# Designing a minibinder against a Rhizobiaceae helix-turn-helix protein

The target was a helix-turn-helix domain-containing protein from Rhizobiaceae, or possibly one domain of it. The site brought its N-terminal segment, part of a central helix and its C-terminal helix together into a hydrophobic patch with a charged rim. All structures and outcomes here were predicted computationally, and none was tested by experiment.

Target sequence: MNPYSEPERLTIMLACCYKASQQHFSHLPLRYLISPPNHMLDAALARQVALYIFHEEFNVPRRRIVSMLGIARSTMLMAVRVIEARRADGVFDRMYHRVASRAGDLFMAELAKAAEAA

Starting binder, 87 residues: NDDDDDDDEEDLRLIEEIRKTVIEKRKKAIETGDFNSLRAILRKLGFALLDIISRSSNPRVRRLAKSLLKVILKIFESATREVRRNQ

The predicted pose of the binder on its target:
């Protein structure tokens, strides 16, 4: 995978965000984070954590995420609002930082593999 | 084309600023023992270099950005070992 290609890089980054969130919400299969079943609130939250990290920590603009995933603009806006509101709680904020750090670490590992293969 | 030259000069300046930041933040992490803050900054700087590499058509800009990225990855690996050692 070529992290120097912007579309491929974004795909890798998002996968790292989903994987990191799924590792915290480990009772959920990954497909539920990508496409949460209706009314499954923990799957919706796990997705919101992943999308927020992708936006906030990986510096991907909201419009780019919406276009990339073909999701509703309101879905992305809700993810930002829900996670920012929940981060006011110290316990949630500490969990958020662990998941965000894990997503970053997963991506740095992928990047290290790509740099060595070159 | 003056616009292309200006973009390359801006990219070279940004690469140099990233290099200085890496040196400064690594030094501070060694002095304070705070390698988690260093790791966070190195991720952000790595993302900036990747953006430069993906959009630049100048071979020198791309080479310099890739070289600095390799340095960042090595320092990141070392900082990760320091965090694990201190747990």
């Amino acid at each position: 995978m070529n992290p120097y290609s912007e579309p491929e890089r974004l795909t890798i980054m998002l996968a790292c965000c989903y994987k990191a969130s799924q590792q915290h919400f480990s009772h959920l299969p990954l497909r539920y984070l990508i496409s949460p079943p209706n009314h499954m609130l923990d799957a919706a939250l796990a997705r919101q954590v992943a999308l927020y990290i992708f936006h906030e920590e990986f510096n991907v603009p909201r419009r780019r995420i919406v276009s990339m995933l073909g999701i509703a603009r309101s879905t992305m806006l809700m993810a930002v609002r829900v996670i920012e509101a929940r981060r006011a709680d110290g316990v949630f904020d500490r969990m958020y930082h662990r998941v965000a750090s894990r997503a970053g670490d997963l991506f740095m590992a992928e990047l290290a593999k790509a740099a060595e293969a070159a | 084309n003056d616009d292309d030259d200006d973009d390359d000069e801006e990219d070279l300046r940004l690469i140099e600023e990233i290099r200085k930041t890496v040196i400064e933040k690594r030094k501070k992490a060694i002095e304070t023992g705070d390698f988690n803050s260093l790791r966070a900054i190195l991720r952000k700087l790595g993302f900036a270099l990747l953006d430069i590499i993906s959009r630049s058509s100048n071979p020198r800009v791309r080479r310099l950005a890739k070289s600095l990225l390799k340095v960042i990855l090595k320092i990141f690996e070392s900082a990760t070992r320091e965090v694990r050692r201190n747990q």

The starting binder used helices 2 and 3. Its Phe47, Leu50, Leu69, Leu73 and Phe76 covered the patch, while Ile53 and Lys66 lay against target Tyr4. Binder Arg39 and Arg43 formed salt bridges with target Asp105, and binder Ser54 hydrogen-bonded to target Arg9.

Each variant was built on the best design so far and compared with it. Mutations always refer to the binder, and only improvements were carried forward.

## The hydrophobic patch

Phe47Leu replaced a helix 2 ring that rested on target Met13, Phe58 and Phe107. The change seemed to help predicted binding, and it was kept. Leucine held both phenylalanines but let go of Met13, while binder Leu73 reached target Met108. The smaller side chain may have let the helices settle differently.

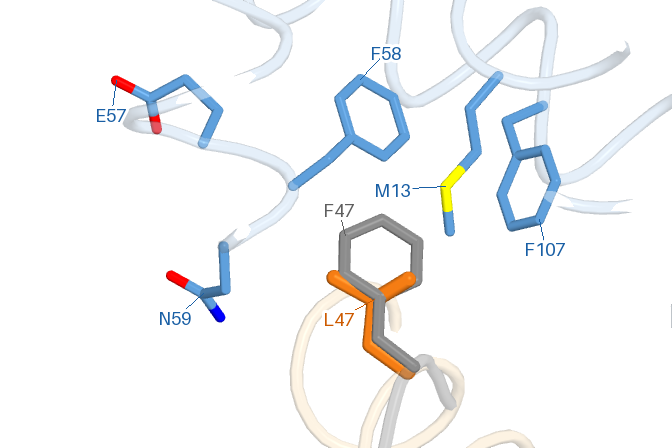
Phe47Leu near target Met13, Phe58 and Phe107, with the old side chain gray, the new one orange and target residues blue. Only one of the repeated predictions is pictured each time, with dashes for its possible hydrogen bonds; the text goes by what most predictions agree on, which may be fewer bonds.

Leu50Phe enlarged a helix 2 residue lying among target Tyr4, Arg9, Phe107 and Leu111. For this variant, predicted binding was far lower. The ring reached target Pro3 but lost Phe107, suggesting that it was too bulky to sit where leucine had.

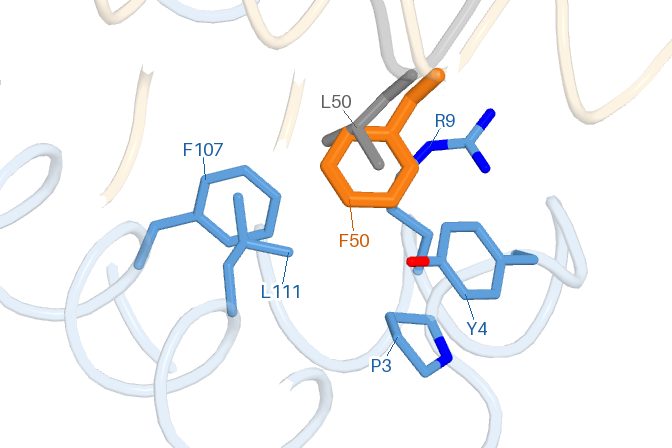
Leu50Phe with target Pro3, Tyr4, Arg9, Phe107 and Leu111.

Arg43Gln + Leu47Met altered an arginine paired with target Asp105 and the leucine against target Phe58 and Phe107. Once both were in the sequence, affinity was expected to be lower. Glutamine stayed against target Gly104 and Met108 without the salt bridge, and methionine lost Phe107. Either loss could have outweighed a new bridge from binder Asp51 to target Arg9.

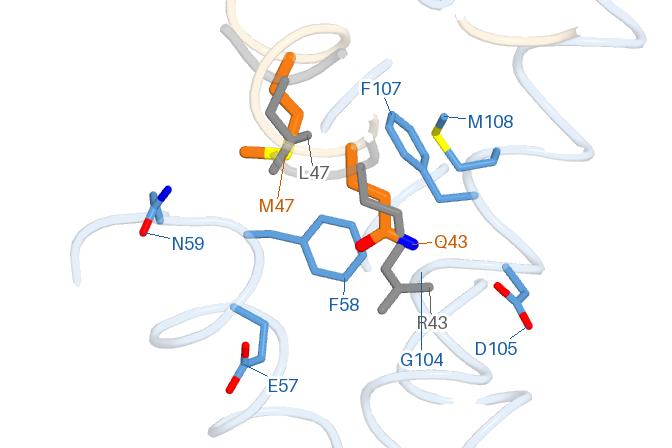
Arg43Gln + Leu47Met with target Phe58, Asp105, Phe107 and Met108.

Lys66Val shortened a helix 3 side chain that leaned on target Tyr4. The change seemed to do little in the prediction, and lysine stayed. Valine also touched Tyr4, so the contact probably depended on hydrocarbon more than charge.

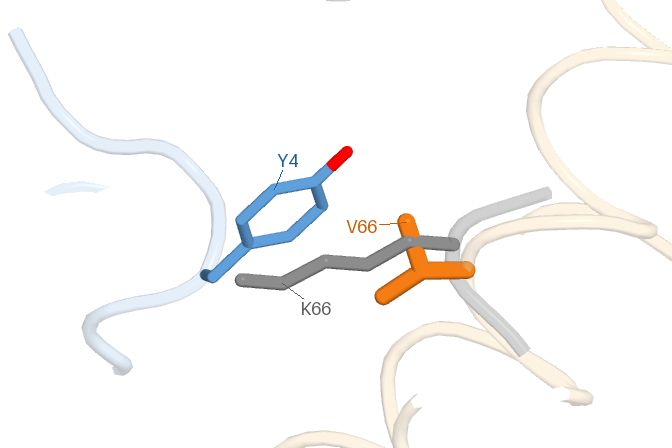
Lys66Val beside target Tyr4.

Leu47Ile + Leu73Gln changed the leucine facing target Phe58 and Phe107 and the helix 3 leucine covering target Met108 and Leu111. For this pair, computed binding was lower. Isoleucine traded Phe107 for Met13, and glutamine only grazed target Leu111, Ala112 and Ala115. A polar amide plausibly suited that greasy surface poorly, though neither mutation was tested alone.

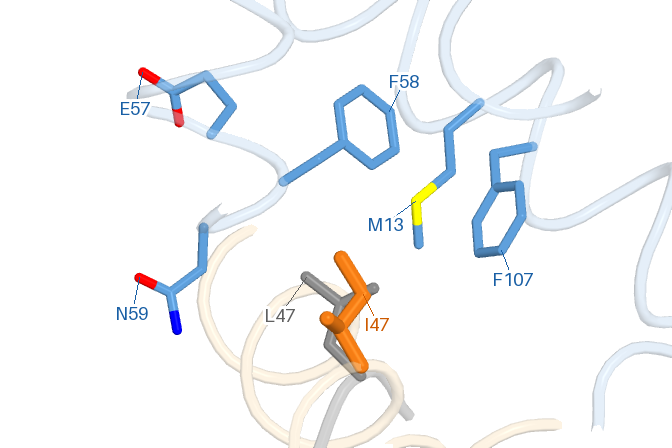
Leu47Ile with target Met13, Phe58 and Phe107.

Leu47Arg + Leu50Ala replaced both helix 2 leucines touching target Phe107. With these in the sequence, predicted affinity was higher, and the variant became the best design so far. Arginine lay along target Met13, Phe58 and Phe107 and hydrogen-bonded to the backbone of Glu57. Alanine retained only target Tyr4, while binder Asp51 paired with target Arg9. Arginine's hydrocarbon stem and polar tip may have suited the patch's edge, or alanine may have relieved crowding.

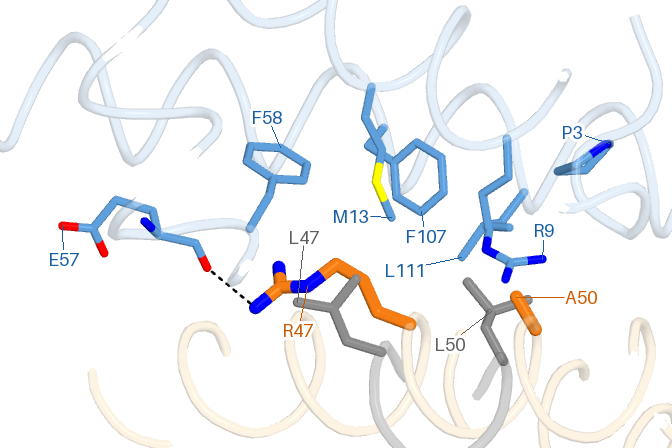
Leu47Arg + Leu50Ala with target Arg9, Met13, Glu57, Phe58 and Phe107.

## Target Arg9 and the C-terminal helix

Asp51Asn + Ile72Lys neutralized the partner of target Arg9 and put a charge in place of an isoleucine that brushed target Met108. The pair seemed to hurt predicted binding badly. The binder could not be placed reliably, so contacts offered no explanation. One possibility is that lysine disturbed the binder's own hydrophobic packing.

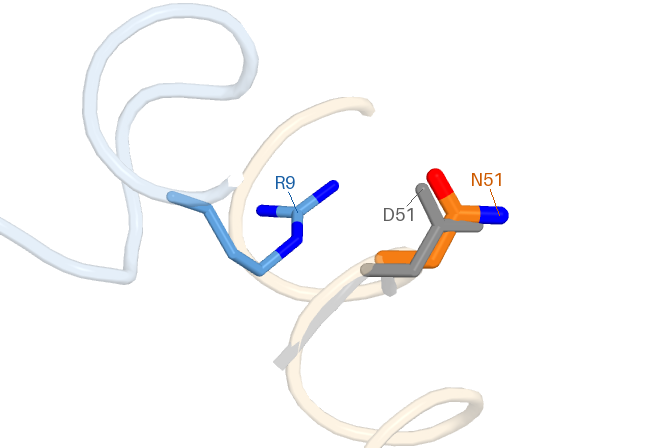
Asp51Asn near target Arg9, with the variant overlaid on the earlier design's pose.

Asp11Asn + Asp51Ala + Lys70Arg + Ile72Val changed a helix 1 residue without lasting target contact, the partner of target Arg9, and helix 3 residues skimming target Ala115 and Met108. For this set, predicted binding was higher, and all four were carried forward. The new side chains touched the target lightly at most, but binder Ala50 moved from target Tyr4 onto Phe107 and Leu111, and binder Ser54 gained target Ser5. Helix 2 may have seated better, though no single mutation could be credited from this comparison.

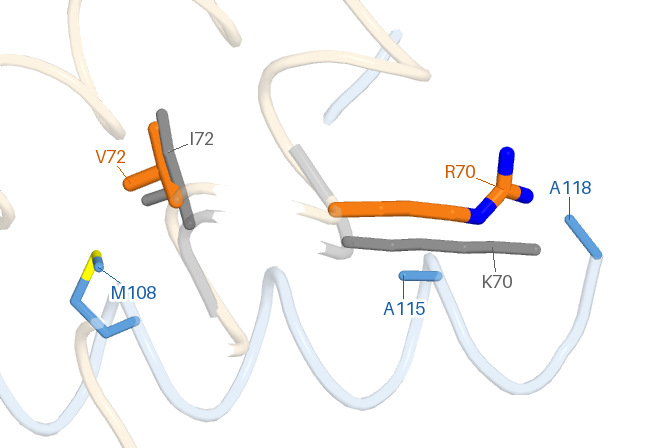
Lys70Arg + Ile72Val with target Met108, Ala115 and Ala118.

Ala51Ser + Ser54Asn + Arg55Gln + Leu73Lys altered an alanine near target Arg9, a serine hydrogen-bonded to target Glu6 and Arg9, an arginine paired with Glu6, and the leucine over target Met108 and Leu111. Once these were in place, expected affinity was far lower. No dependable binding arrangement emerged. Disrupted polar bonds or a charge on the hydrophobic patch could have been responsible.

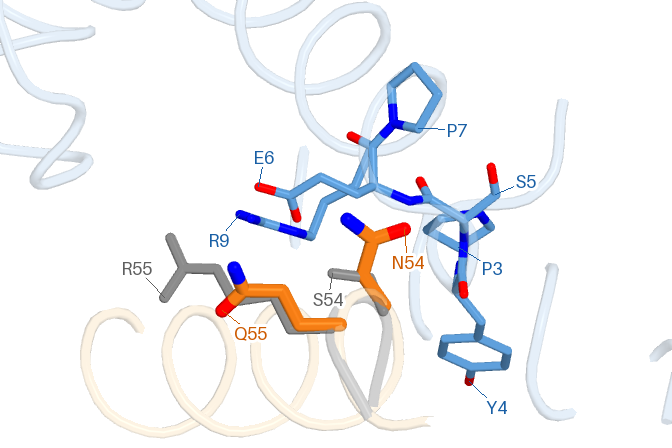
Ser54Asn + Arg55Gln near target Tyr4, Ser5, Glu6 and Arg9, superimposed on the earlier design's pose.

## Helix 2 and the charged rim

Arg43Lys swapped the residue that touched target Ser101 and Gly104 and paired with Asp105. The change seemed to leave predicted binding about the same, and it was not kept. Lysine preserved the salt bridge and added hydrogen bonding to Ser101, suggesting that either long, positive side chain would serve.

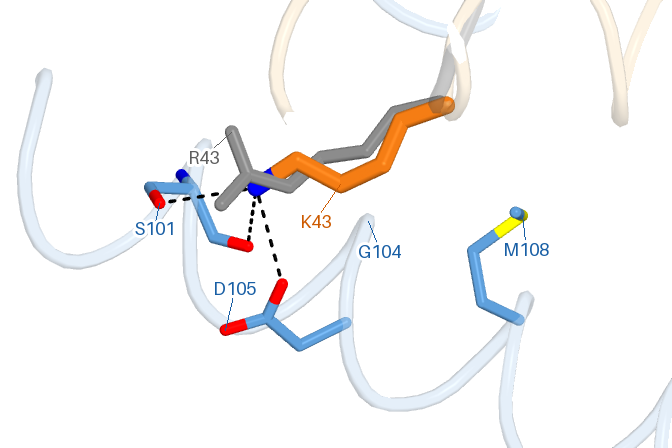
Arg43Lys with target Ser101, Gly104, Asp105 and Met108.

Arg43His + Arg47Leu + Ile53Leu + Phe76Ile changed the arginines bonded to target Asp105 and Glu57, along with residues against target Tyr4 and Met108. For this combination, modelled binding was much lower. Histidine offered Asp105 a hydrogen bond instead of a salt bridge, and Leu47 lost Glu57 and Met13, while Leu53 and Ile76 kept their partners. Weaker polar anchoring or altered packing may have contributed.

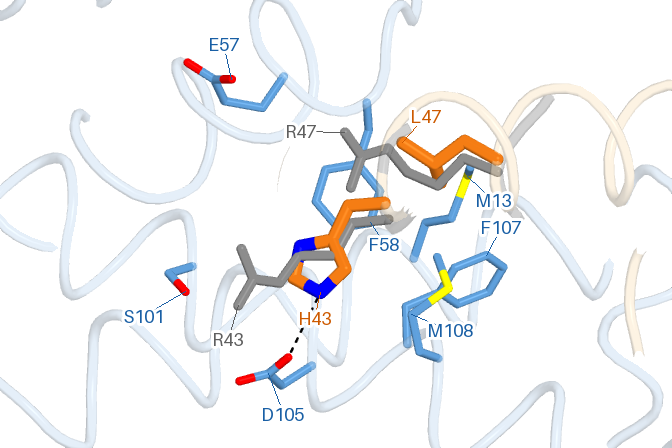
Arg43His + Arg47Leu with target Met13, Glu57, Phe58, Asp105 and Phe107.

Arg47Phe + Ala51Lys replaced the arginine spanning target Met13, Glu57, Phe58 and Phe107 and the alanine near target Arg9. With both in the sequence, predicted affinity was roughly unchanged, so neither was retained. The ring met target Phe58, Gly104 and Phe107, and Lys51 lay against Arg9. Binder Lys44 took up bonding to Glu57, perhaps compensating for the arginine.

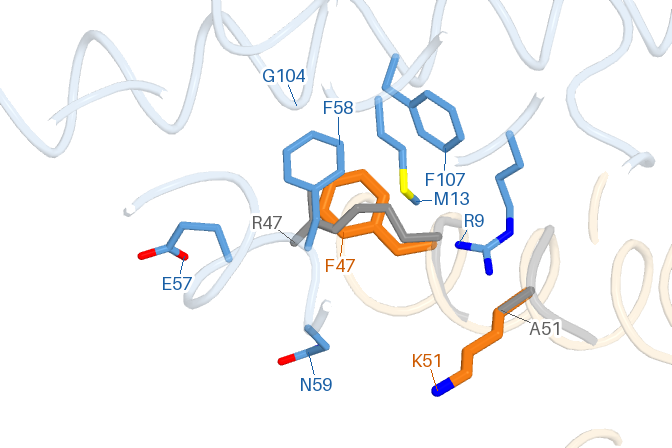
Arg47Phe + Ala51Lys with target Arg9, Glu57, Phe58 and Phe107.

Arg47Met + Ile53Met + Lys66Phe + Leu69Tyr changed that same arginine and the residues clustered around target Tyr4. The set seemed to hurt considerably in the prediction. Met47 kept the hydrophobic contacts without the Glu57 bond, Phe66 shifted to target Pro3 and Ala118, and Tyr69 bonded to the backbone of target Leu111 and Ala115. Both rings were off Tyr4, and binder Ser54 lost its bond to target Glu6, so added bulk may have displaced this end of the interface.

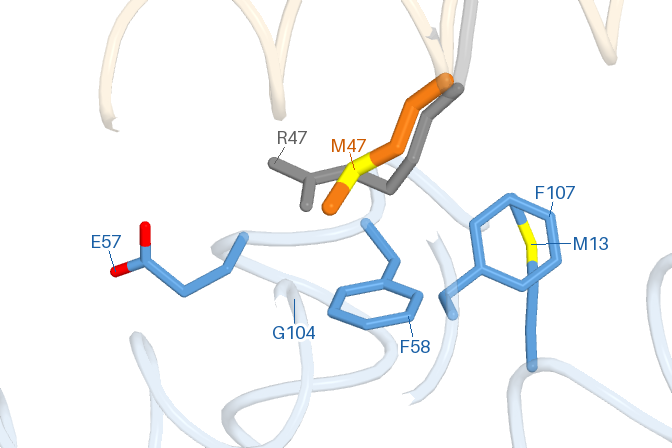
Arg47Met with target Met13, Glu57, Phe58 and Phe107.

Arg43Lys + Lys44Glu + Arg55Pro + Leu69Ala altered the partners of target Asp105 and Glu6, a lysine without persistent contact, and a leucine touching target Tyr4 and Leu111. For this variant, predicted binding was far lower. Lys43 kept its bridge, Pro55 lost the one to Glu6, and neither Glu44 nor Ala69 held the target. Since Arg43Lys alone had been neutral, likelier causes were proline distorting helix 2, lost leucine packing, or glutamate repelling target Glu57.

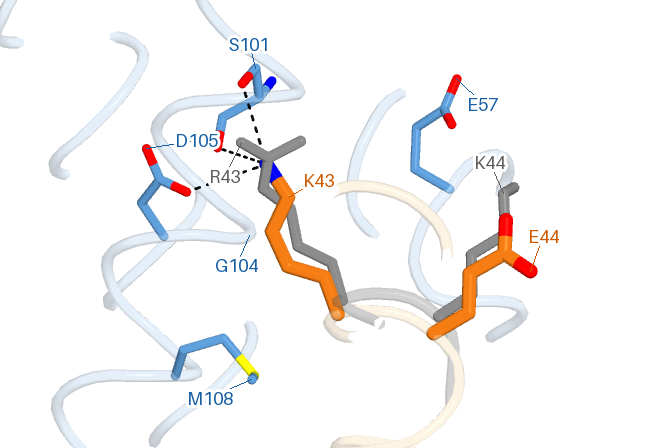
Arg43Lys + Lys44Glu with target Glu57, Ser101 and Asp105.

Ala51Asp restored the original acid where alanine lightly touched target Arg9. Once it was back, affinity was expected to be lower. The salt bridge returned, but binder Ala50 lost target Phe107 and Leu111. The ion pair apparently came at the expense of hydrophobic packing, which supported a role for Asp51Ala in the earlier gain.

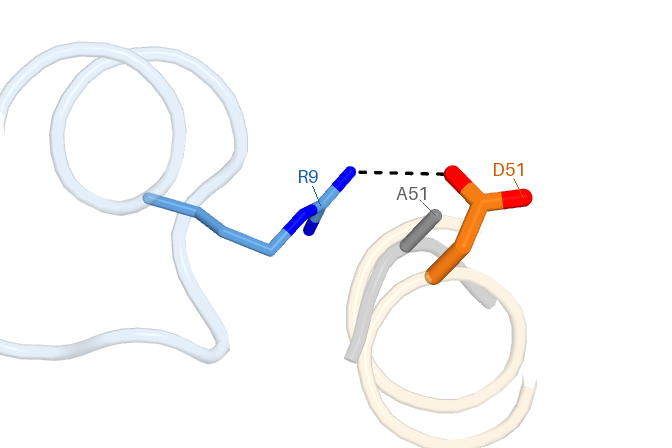
Ala51Asp beside target Arg9.

## Helix 3 and the target's N-terminal segment

Leu64Ile changed a helix 3 residue with no regular target contact. It seemed to make little difference to predicted binding and was not adopted. Isoleucine also stayed clear of the target, as might be expected of a conservative swap outside the interface.

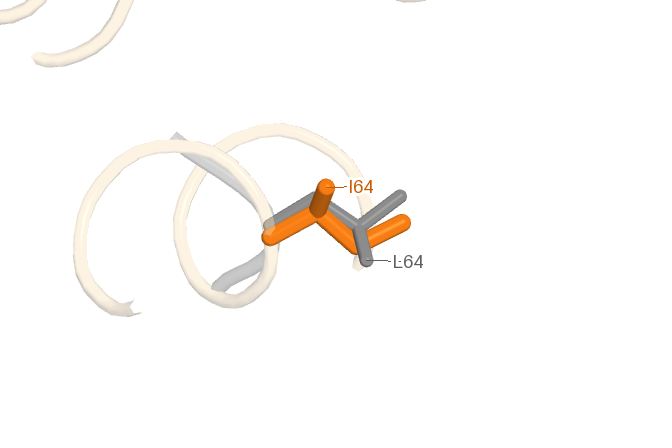
Leu64Ile, with no target residue near enough to be drawn.

Ser54Glu replaced the serine nestled among target Tyr4, Ser5, Glu6 and Arg9. For this mutation, computed binding was much lower. Glutamate formed a salt bridge with Arg9, but the serine's hydrogen bonds disappeared, binder Arg55 lost Glu6, and binder Ala50 left target Phe107 and Leu111. A longer, negative side chain beside Glu6 probably fitted poorly.

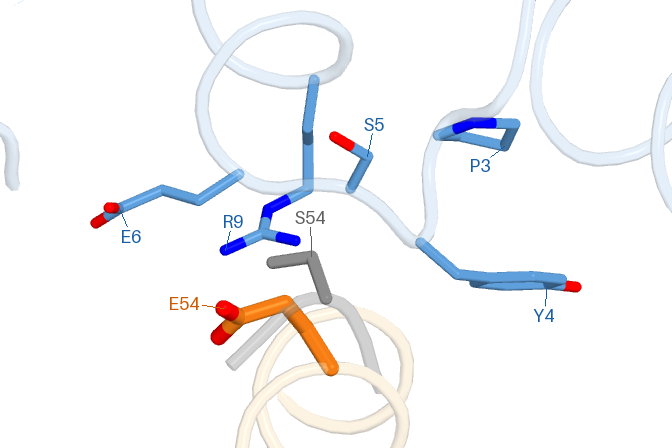
Ser54Glu with target Tyr4, Ser5, Glu6 and Arg9.

Arg70Leu + Phe76Leu changed an arginine skimming target Ala115 and Ala118 and the ring on target Met108. With both in the sequence, predicted affinity was far lower. Leu70 still grazed Ala115 and Leu76 still met Met108, so their own contacts explained little. Binder Ala50 lost target Phe107 and binder Ser54 lost its bond to target Glu6, hinting at a wider shift.

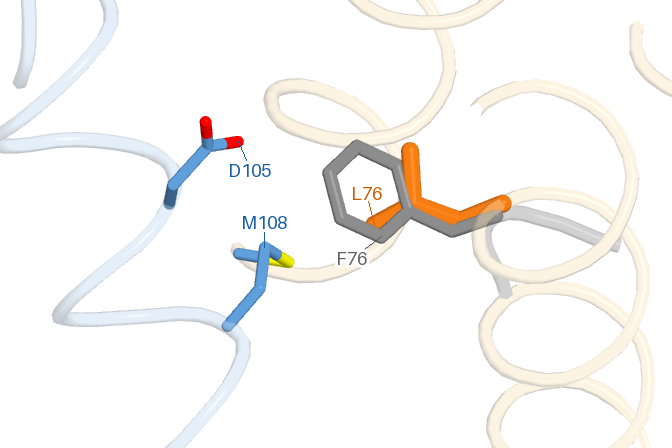
Phe76Leu with target Asp105 and Met108.

## What the target wants

The best design overall carried Asp11Asn + Phe47Arg + Leu50Ala + Asp51Ala + Lys70Arg + Ile72Val. It was predicted to bind far better than the start, with a confidently modelled interface.

Final binder: NDDDDDDDEENLRLIEEIRKTVIEKRKKAIETGDFNSLRAILRKLGRALAAIISRSSNPRVRRLAKSLLRVVLKIFESATREVRRNQ

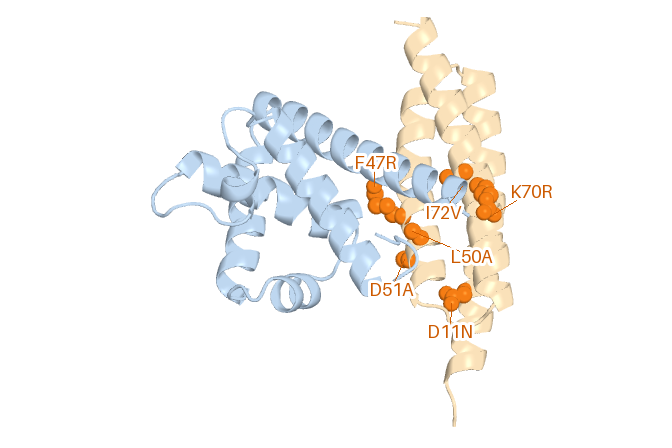
The final complex, with the target pale blue, the binder pale orange and side chains that differ from the start as orange spheres.

The predictions favored positive side chains facing target Asp105: arginine at binder position 39, which was never varied, and arginine or lysine at 43. Position 47 needed to cover target Phe58 and Phe107. Arginine did so while bonding to the Glu57 backbone, and phenylalanine was comparable when accompanied by Lys51.

Further along helix 2, the favored arrangement was alanine at 50 and 51, serine at 54 bonding to target Glu6 and Arg9, and Arg55 pairing with Glu6. Binder Ile53, Leu69 and either lysine or valine at 66 surrounded target Tyr4, while binder Leu73 and Phe76 covered the C-terminal helix around target Met108.

The clearest things to avoid were a ring at 50 and acids at 51 or 54, whose salt bridges to target Arg9 came with poorer hydrophobic packing. Polar residues at 72 or 73, rings at 66 and 69, proline at 55 and smaller residues at 76 also fared poorly in the predictions, though only in combination with other mutations.